# Designing a minibinder for ribonuclease VapC

The target is the bacterial ribonuclease VapC.

Target sequence: MVIDSSALVAILLAEPDASIYISAILNDVTRLISAATLVETSIVMIRRREPDAIAALDAVVARLQLTVIPVDREQALLARQGFRRFGKGLDRAGLNFGDCFSYALAMHLNEPLLFKGNDFTFTDVLRA

Starting binder: MYETDEDVLEALAQADAENPDLSLKERLSRSLNLVDVMIEVHAEQRPYSPEEVEALIERVFRPN

Predicted complex (target, then binder):
Amino acid sequence: MVIDSSALVAILLAEPDASIYISAILNDVTRLISAATLVETSIVMIRRREPDAIAALDAVVARLQLTVIPVDREQALLARQGFRRFGKGLDRAGLNFGDCFSYALAMHLNEPLLFKGNDFTFTDVLRA
Amino acid sequence: MYETDEDVLEALAQADAENPDLSLKERLSRSLNLVDVMIEVHAEQRPYSPEEVEALIERVFRPN
């Protein structure tokens, strides 16, 4: 599976649904996060102004054995096409910039995407 | 009696949902404790007693 920032933030904030995302990750041997998603999640945590937040993010990534995948040219083209098809202001799916990289990695590797709520529901991505 | 990992996870989720007013520092600590407990339960692949599950819940909610 590919893990979107929405699921990873839910885990980090110990939201009521955190255990659902942790369980889904533990039941898959393939646990991928885009390098762009790591940056997006890092920015979300930095904006909360808690000194321990980045250390907690790094600990979750390490303990769950998430693999960080570099963004290559093919993923950049898939992210561009994802925005063209499903982008905020263009389609009801309303993908933002960060969403496009989770989408691109999932499509690139034919992996399901783990996400919170309905963020990718109106796209063609397979839900984890 | 908690026969499967899913039964233990349901108990943890129920306990977690009952504590809505947390600081960010407390949420980060709980997150790490929850991840550790769930990794342990997933790896053990055995039934847990009610007493064992209570100890796991206490470990998740333990402050730093």

All structures here are computed, so every effect on binding is a prediction rather than a measurement.

## Around target Ile11 to Ala14

What happens when the binder has glutamine in place of Leu9 and phenylalanine in place of Ser31? Leu9 grazes target Ser19 and Ser23, while Ser31 hydrogen-bonds to the target's Ile11 backbone and rests against its Leu12.

Result: The pair is predicted to be strongly deleterious. No reliable binding mode emerges. Phenylalanine may be too large for serine's niche, though either edit could be responsible.

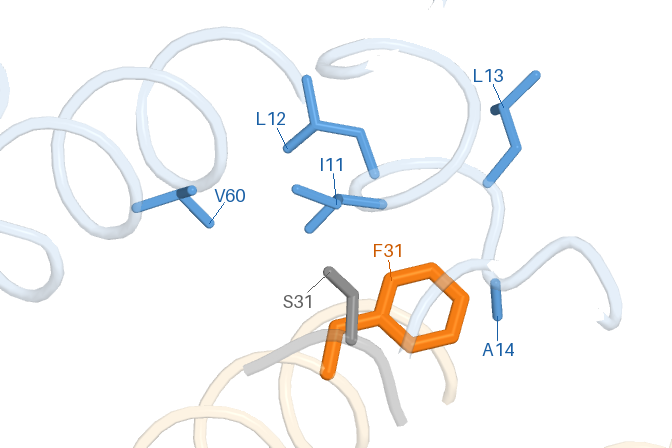
Phenylalanine (orange) in place of binder Ser31 (gray), with target Ile11, Leu12 and Val60 in blue. These views use one predicted model apiece and draw its polar contacts as dashes; only those that persist from model to model count as bonds in the text.

How does tyrosine fare in place of binder Arg27, which lies against target Leu13 and hydrogen-bonds to its backbone?

Result: This edit is expected to hurt badly. Tyrosine still touches Leu13 but makes no such bond, suggesting that contact alone is not enough.

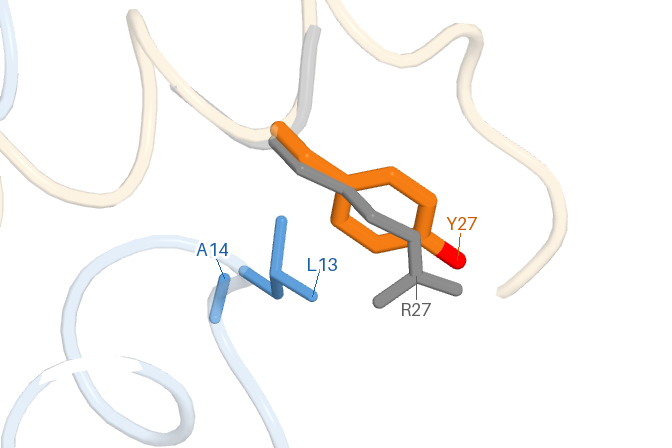
Tyrosine in place of binder Arg27, beside target Leu13 and Ala14.

## Along the binder's second helix

What about isoleucine in place of His42? The histidine contacts target Leu26 and Asn27, hydrogen-bonding to the backbone of the former.

Result: The mutant is predicted to be deleterious. Ile42 keeps only the packing against Leu26, and binder Ile39 trades target Leu64 for Leu26. The lost hydrogen bond is a likely cost.

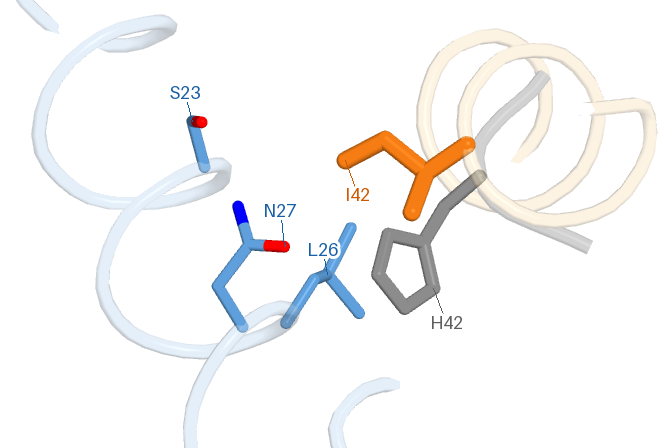
Isoleucine in place of binder His42, near target Ser23, Leu26 and Asn27.

What follows from histidine in place of Arg30 and lysine in place of Ile39? Arg30 rests on target Ala14, and Ile39 on target Arg63 and Leu64.

Result: Together they are expected to hurt. His30 only brushes Ala14, and Lys39 gains a hydrogen bond to the Arg63 backbone but leaves Leu64. The new bond apparently cannot repay the lost packing.

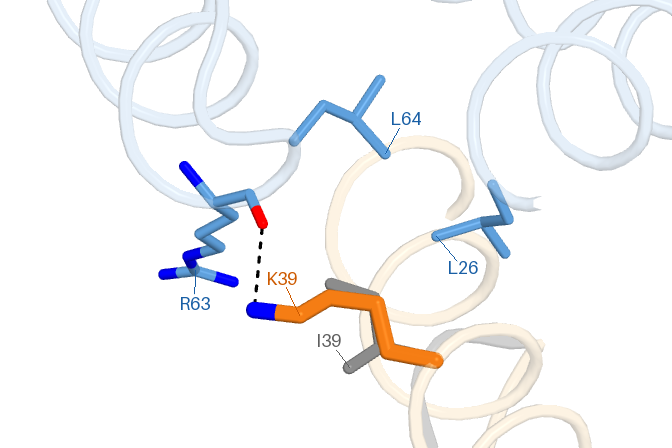
Lysine in place of binder Ile39, with target Leu26, Arg63 and Leu64.

How does the binder respond to glutamate in place of Ser31, the partner of target Ile11 and Leu12?

Result: Glutamate is predicted to be deleterious. It touches target Ala14 instead, and the backbone hydrogen bonds made by binder positions 27 and 31 both disappear. Binder Leu28 and Leu32 gain contacts, but the longer, charged side chain probably dislodges a snug polar fit.

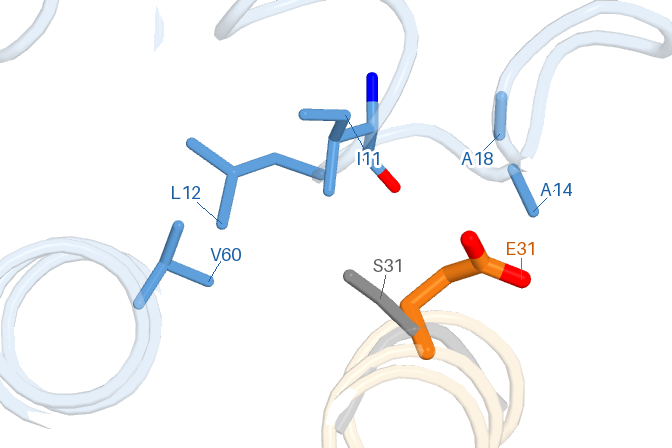
Glutamate in place of binder Ser31, near target Ile11, Leu12 and Ala14.

## Around target Glu50 and beyond

What if the binder takes tyrosine in place of Ala13, asparagine in place of Leu28 and leucine in place of His42? On the target, Ala13 skims Ser19, Leu28 lies against Glu50, Ala53 and Ala56, and His42 engages Leu26 and Asn27.

Result: These edits are expected to hurt severely, and the mutant has no convincing docked position. Lost nonpolar packing, a lost hydrogen bond and added bulk are all plausible causes.

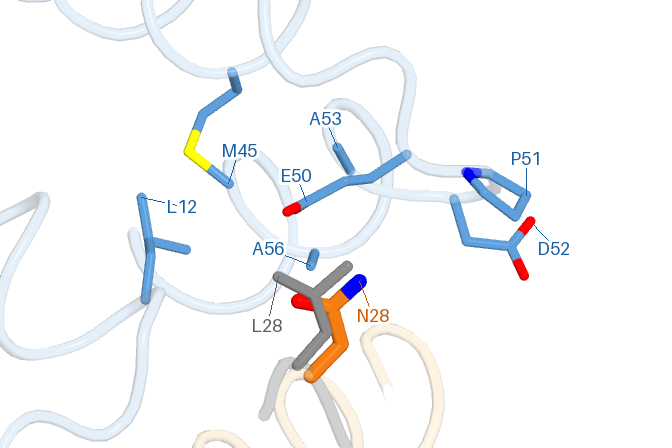
Asparagine in place of binder Leu28, facing target Glu50, Ala53 and Ala56.

And asparagine in place of Leu28 alongside isoleucine in place of Met38 and leucine in place of Ile39? Leu28 covers the target's Ala53 patch, Met38 meets target Ser19, Ile22 and Ser23, and Ile39 meets target Arg63 and Leu64.

Result: This combination is predicted to be highly deleterious, again without a dependable binding mode. Suspicion falls on the shared asparagine, a polar group facing alanines, but no mutant isolates it.

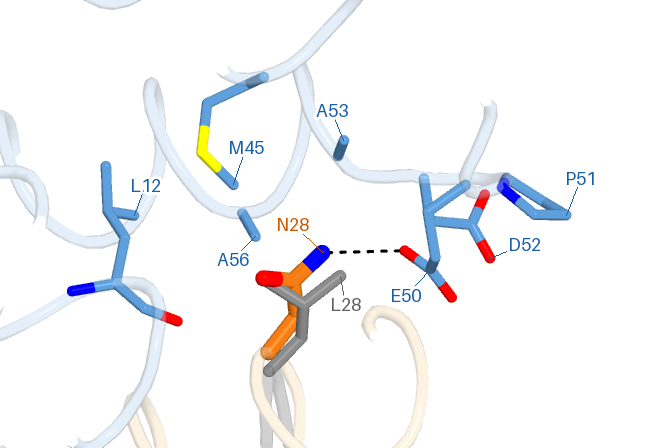
Asparagine in place of binder Leu28, with target Met45, Glu50, Ala53 and Ala56.

What comes of proline in place of Leu24, glutamine in place of Lys25 and valine in place of Ile39? On the target, Leu24 contacts Arg48 and Glu50, Lys25 brushes Glu50 and Asp52, and Ile39 contacts Arg63 and Leu64.

Result: The trio is expected to hurt. Pro24 retains only Glu50, Gln25 has no lasting contact, and Val39 hardly reaches the target. Thinner packing seems to outweigh a new hydrogen bond from binder Ser31 to the target's Leu12 backbone.

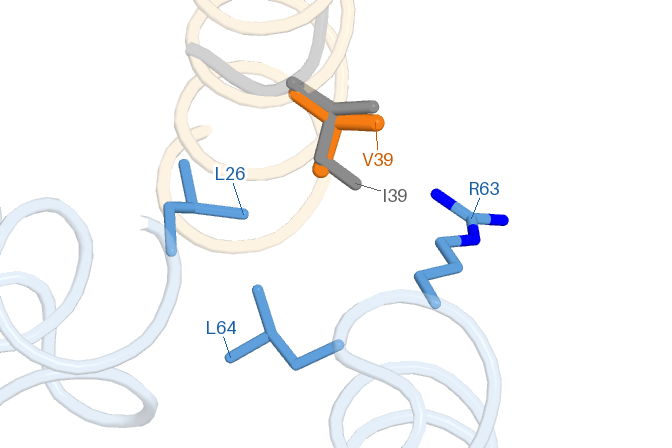
Valine in place of binder Ile39, near target Leu26, Arg63 and Leu64.

How about tyrosine in place of Leu28, leucine in place of Val35 and leucine in place of Met38? Leu28 sits on the target's Ala53 patch, Val35 against its Ile22 and Leu64, and Met38 against its Ser19, Ile22 and Ser23.

Result: The set is predicted to be deleterious. Tyr28 adds target Met45 and Asp52, Leu35 adds target Val60 and Arg63, and Leu38 lets go of Ser23. Binder Leu32, Asp36 and Ile39 each lose a contact, so the larger side chains may unsettle their neighbors.

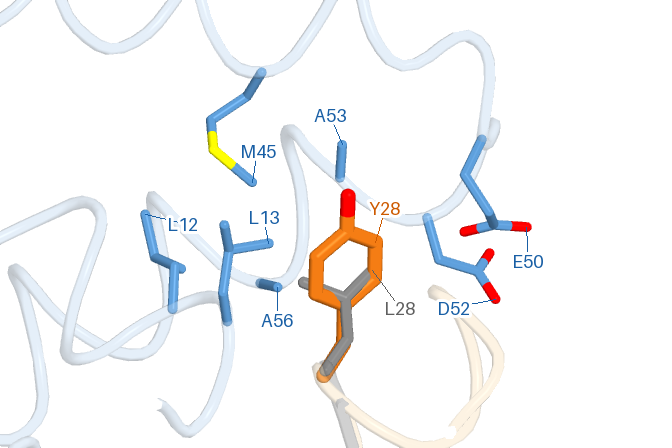
Tyrosine in place of binder Leu28, among target Met45, Glu50, Asp52 and Ala53.

## The target from Leu13 to Ser23

What do valine in place of Leu9 and methionine in place of Asp16 do? Both sit on the binder's first helix, where Leu9 grazes target Ser19 and Ser23, and Asp16 grazes target Ala14, Glu15 and Pro16.

Result: The pair is predicted to be beneficial, and this mutant replaces the starting design as the incumbent. Val9 settles against both serines, Met16 against Ala14 and Pro16, and binder Leu34 gains target Ala18 and Ser19. Closer packing and less negative charge near Glu15 may both contribute.

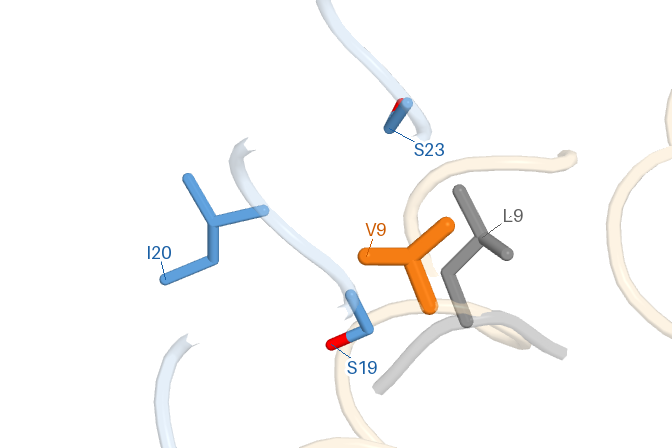
Valine in place of binder Leu9, beside target Ser19, Ile20 and Ser23.

How does the incumbent take leucine in place of Arg27, which touches target Leu13 and bonds to its backbone?

Result: Leucine is expected to hurt. Like tyrosine, it keeps the contact without the hydrogen bond, strengthening the inference that arginine's long reach to the backbone matters.

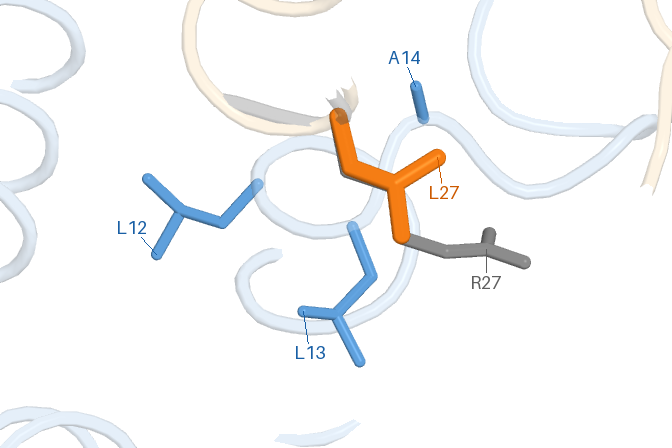
Leucine in place of binder Arg27, with target Leu12, Leu13 and Ala14.

What is the effect of isoleucine in place of Asp5, a first-helix binder residue with no persistent target contact?

Result: The edit is expected to help and joins the incumbent. Ile5 merely brushes target Ser23, while binder His42 loses target Asn27, so the contacts do not explain the gain.

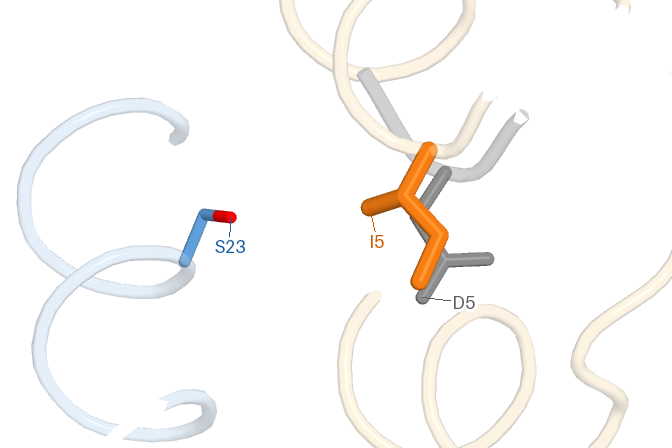
Isoleucine in place of binder Asp5, near target Ser23.

## Across the face of the binder's second helix

What happens with phenylalanine in place of Leu32 and tyrosine in place of Val35? Leu32 touches target Ala56, and Val35 now touches target Ile22, Arg63 and Leu64.

Result: The aromatic pair is predicted to be deleterious. Phe32 finds no stable partner, and Tyr35 exchanges Leu64 for target Val60. The rings may fit poorly against these target helices.

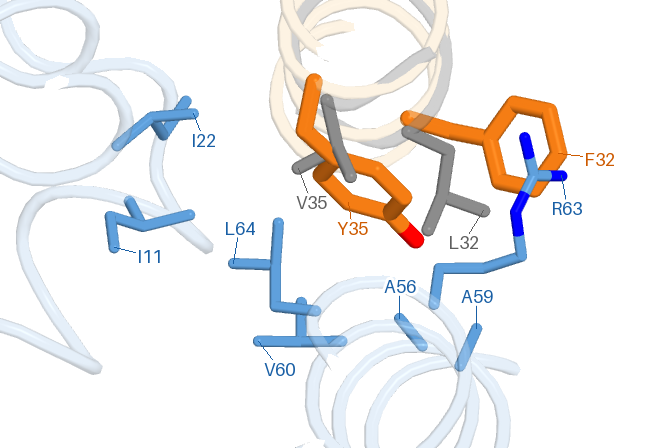
Phenylalanine and tyrosine in place of binder Leu32 and Val35, facing target Ile22, Ala56, Val60 and Arg63.

What about isoleucine in place of both Leu24 and Arg30, with leucine in place of Met38? On the target, Leu24 contacts Arg48 and Glu50, Arg30 contacts Ala14, and Met38 contacts Ser19, Ile22 and Ser23.

Result: Predicted to be beneficial together, all three edits enter the incumbent. The isoleucines keep the same partners and Leu38 drops Ser23, while binder Lys25 settles onto target Glu50 and binder Leu32 onto target Ala59. Less flexible side chains might seat the helix better, though no single edit can claim credit.

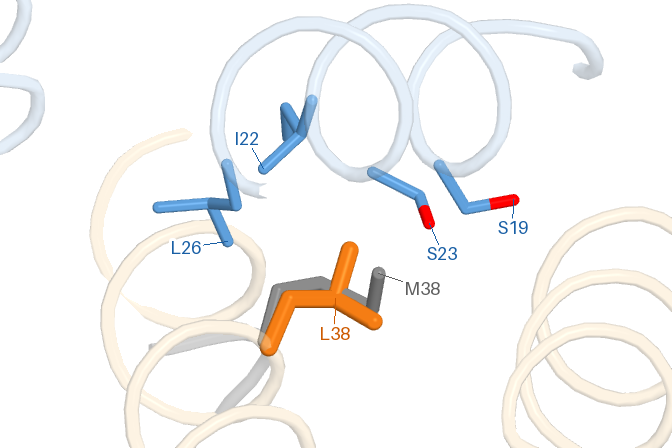
Leucine in place of binder Met38, with target Ser19, Ile22 and Ser23.

How do serine in place of Leu32, aspartate in place of Leu34 and asparagine in place of His42 fare? Leu32 now meets target Ala59 and Arg63, and Leu34 meets target Ala18, Ser19 and Ile22. His42 lies against target Ser23 and Leu26, hydrogen-bonding to the serine.

Result: This mutant is expected to hurt binding greatly, and its placement on the target is uncertain. Replacing two interface leucines with polar groups probably strips away hydrophobic packing.

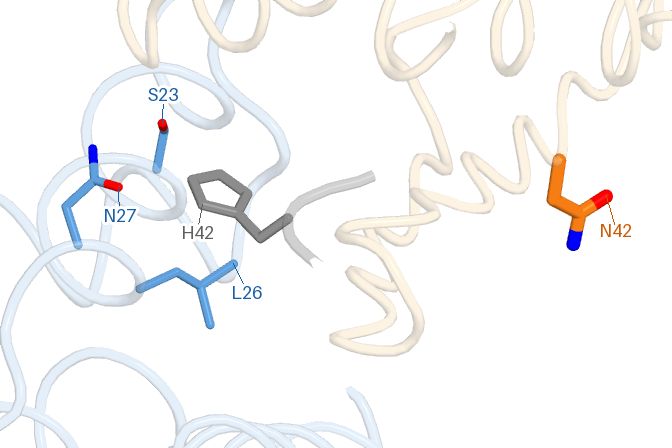
Asparagine in place of binder His42, overlaid on the incumbent's pose near target Ser23, Leu26 and Asn27.

What does serine do in place of binder Lys25, which rests against target Glu50?

Result: The edit is predicted to be neutral, and the incumbent keeps lysine. Ser25 only skims Glu50, and binder Ile24 swaps target Arg48 for Leu13. The lysine contact appears dispensable.

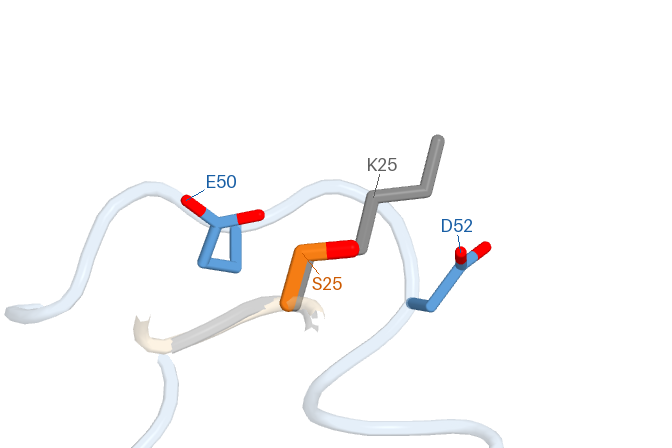
Serine in place of binder Lys25, beside target Glu50 and Asp52.

## The whole interface

The best design carries Ile5, Val9, Met16, Ile24, Ile30 and Leu38, a combination predicted to be strongly beneficial relative to the start.

Final binder: MYETIEDVVEALAQAMAENPDLSIKERLSISLNLVDVLIEVHAEQRPYSPEEVEALIERVFRPN

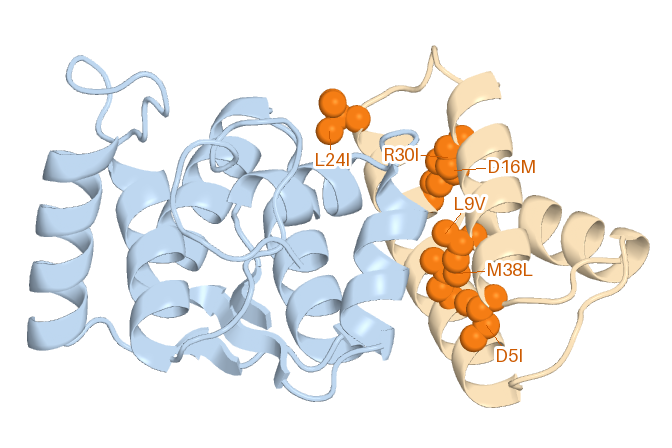
The final complex, with the target pale blue, the binder pale orange and side chains that differ from the start as orange spheres.

Against VapC, the predictions favor a binder whose second helix carries most of the interface through aliphatic side chains: Ile24, Leu28, Ile30, Leu32, Leu34, Val35, Leu38 and Ile39. They also favor keeping its polar anchors, with Arg27 and a small Ser31 bonding to the target backbone at Leu13 and Ile11, and His42 bonding to target Ser23. Binder Asp36 forms a salt bridge with target Arg63, although no mutant tests it. On the first helix, nonpolar residues are favored at position 5 and, as a pair, at 9 and 16.

The predictions argue against removing those hydrogen bonds or enlarging binder position 31. Less certainly, because the edits come in groups, they disfavor aromatic rings at 28, 32 and 35, polar residues at 28, 32 and 34, and a shorter or charged side chain at 39.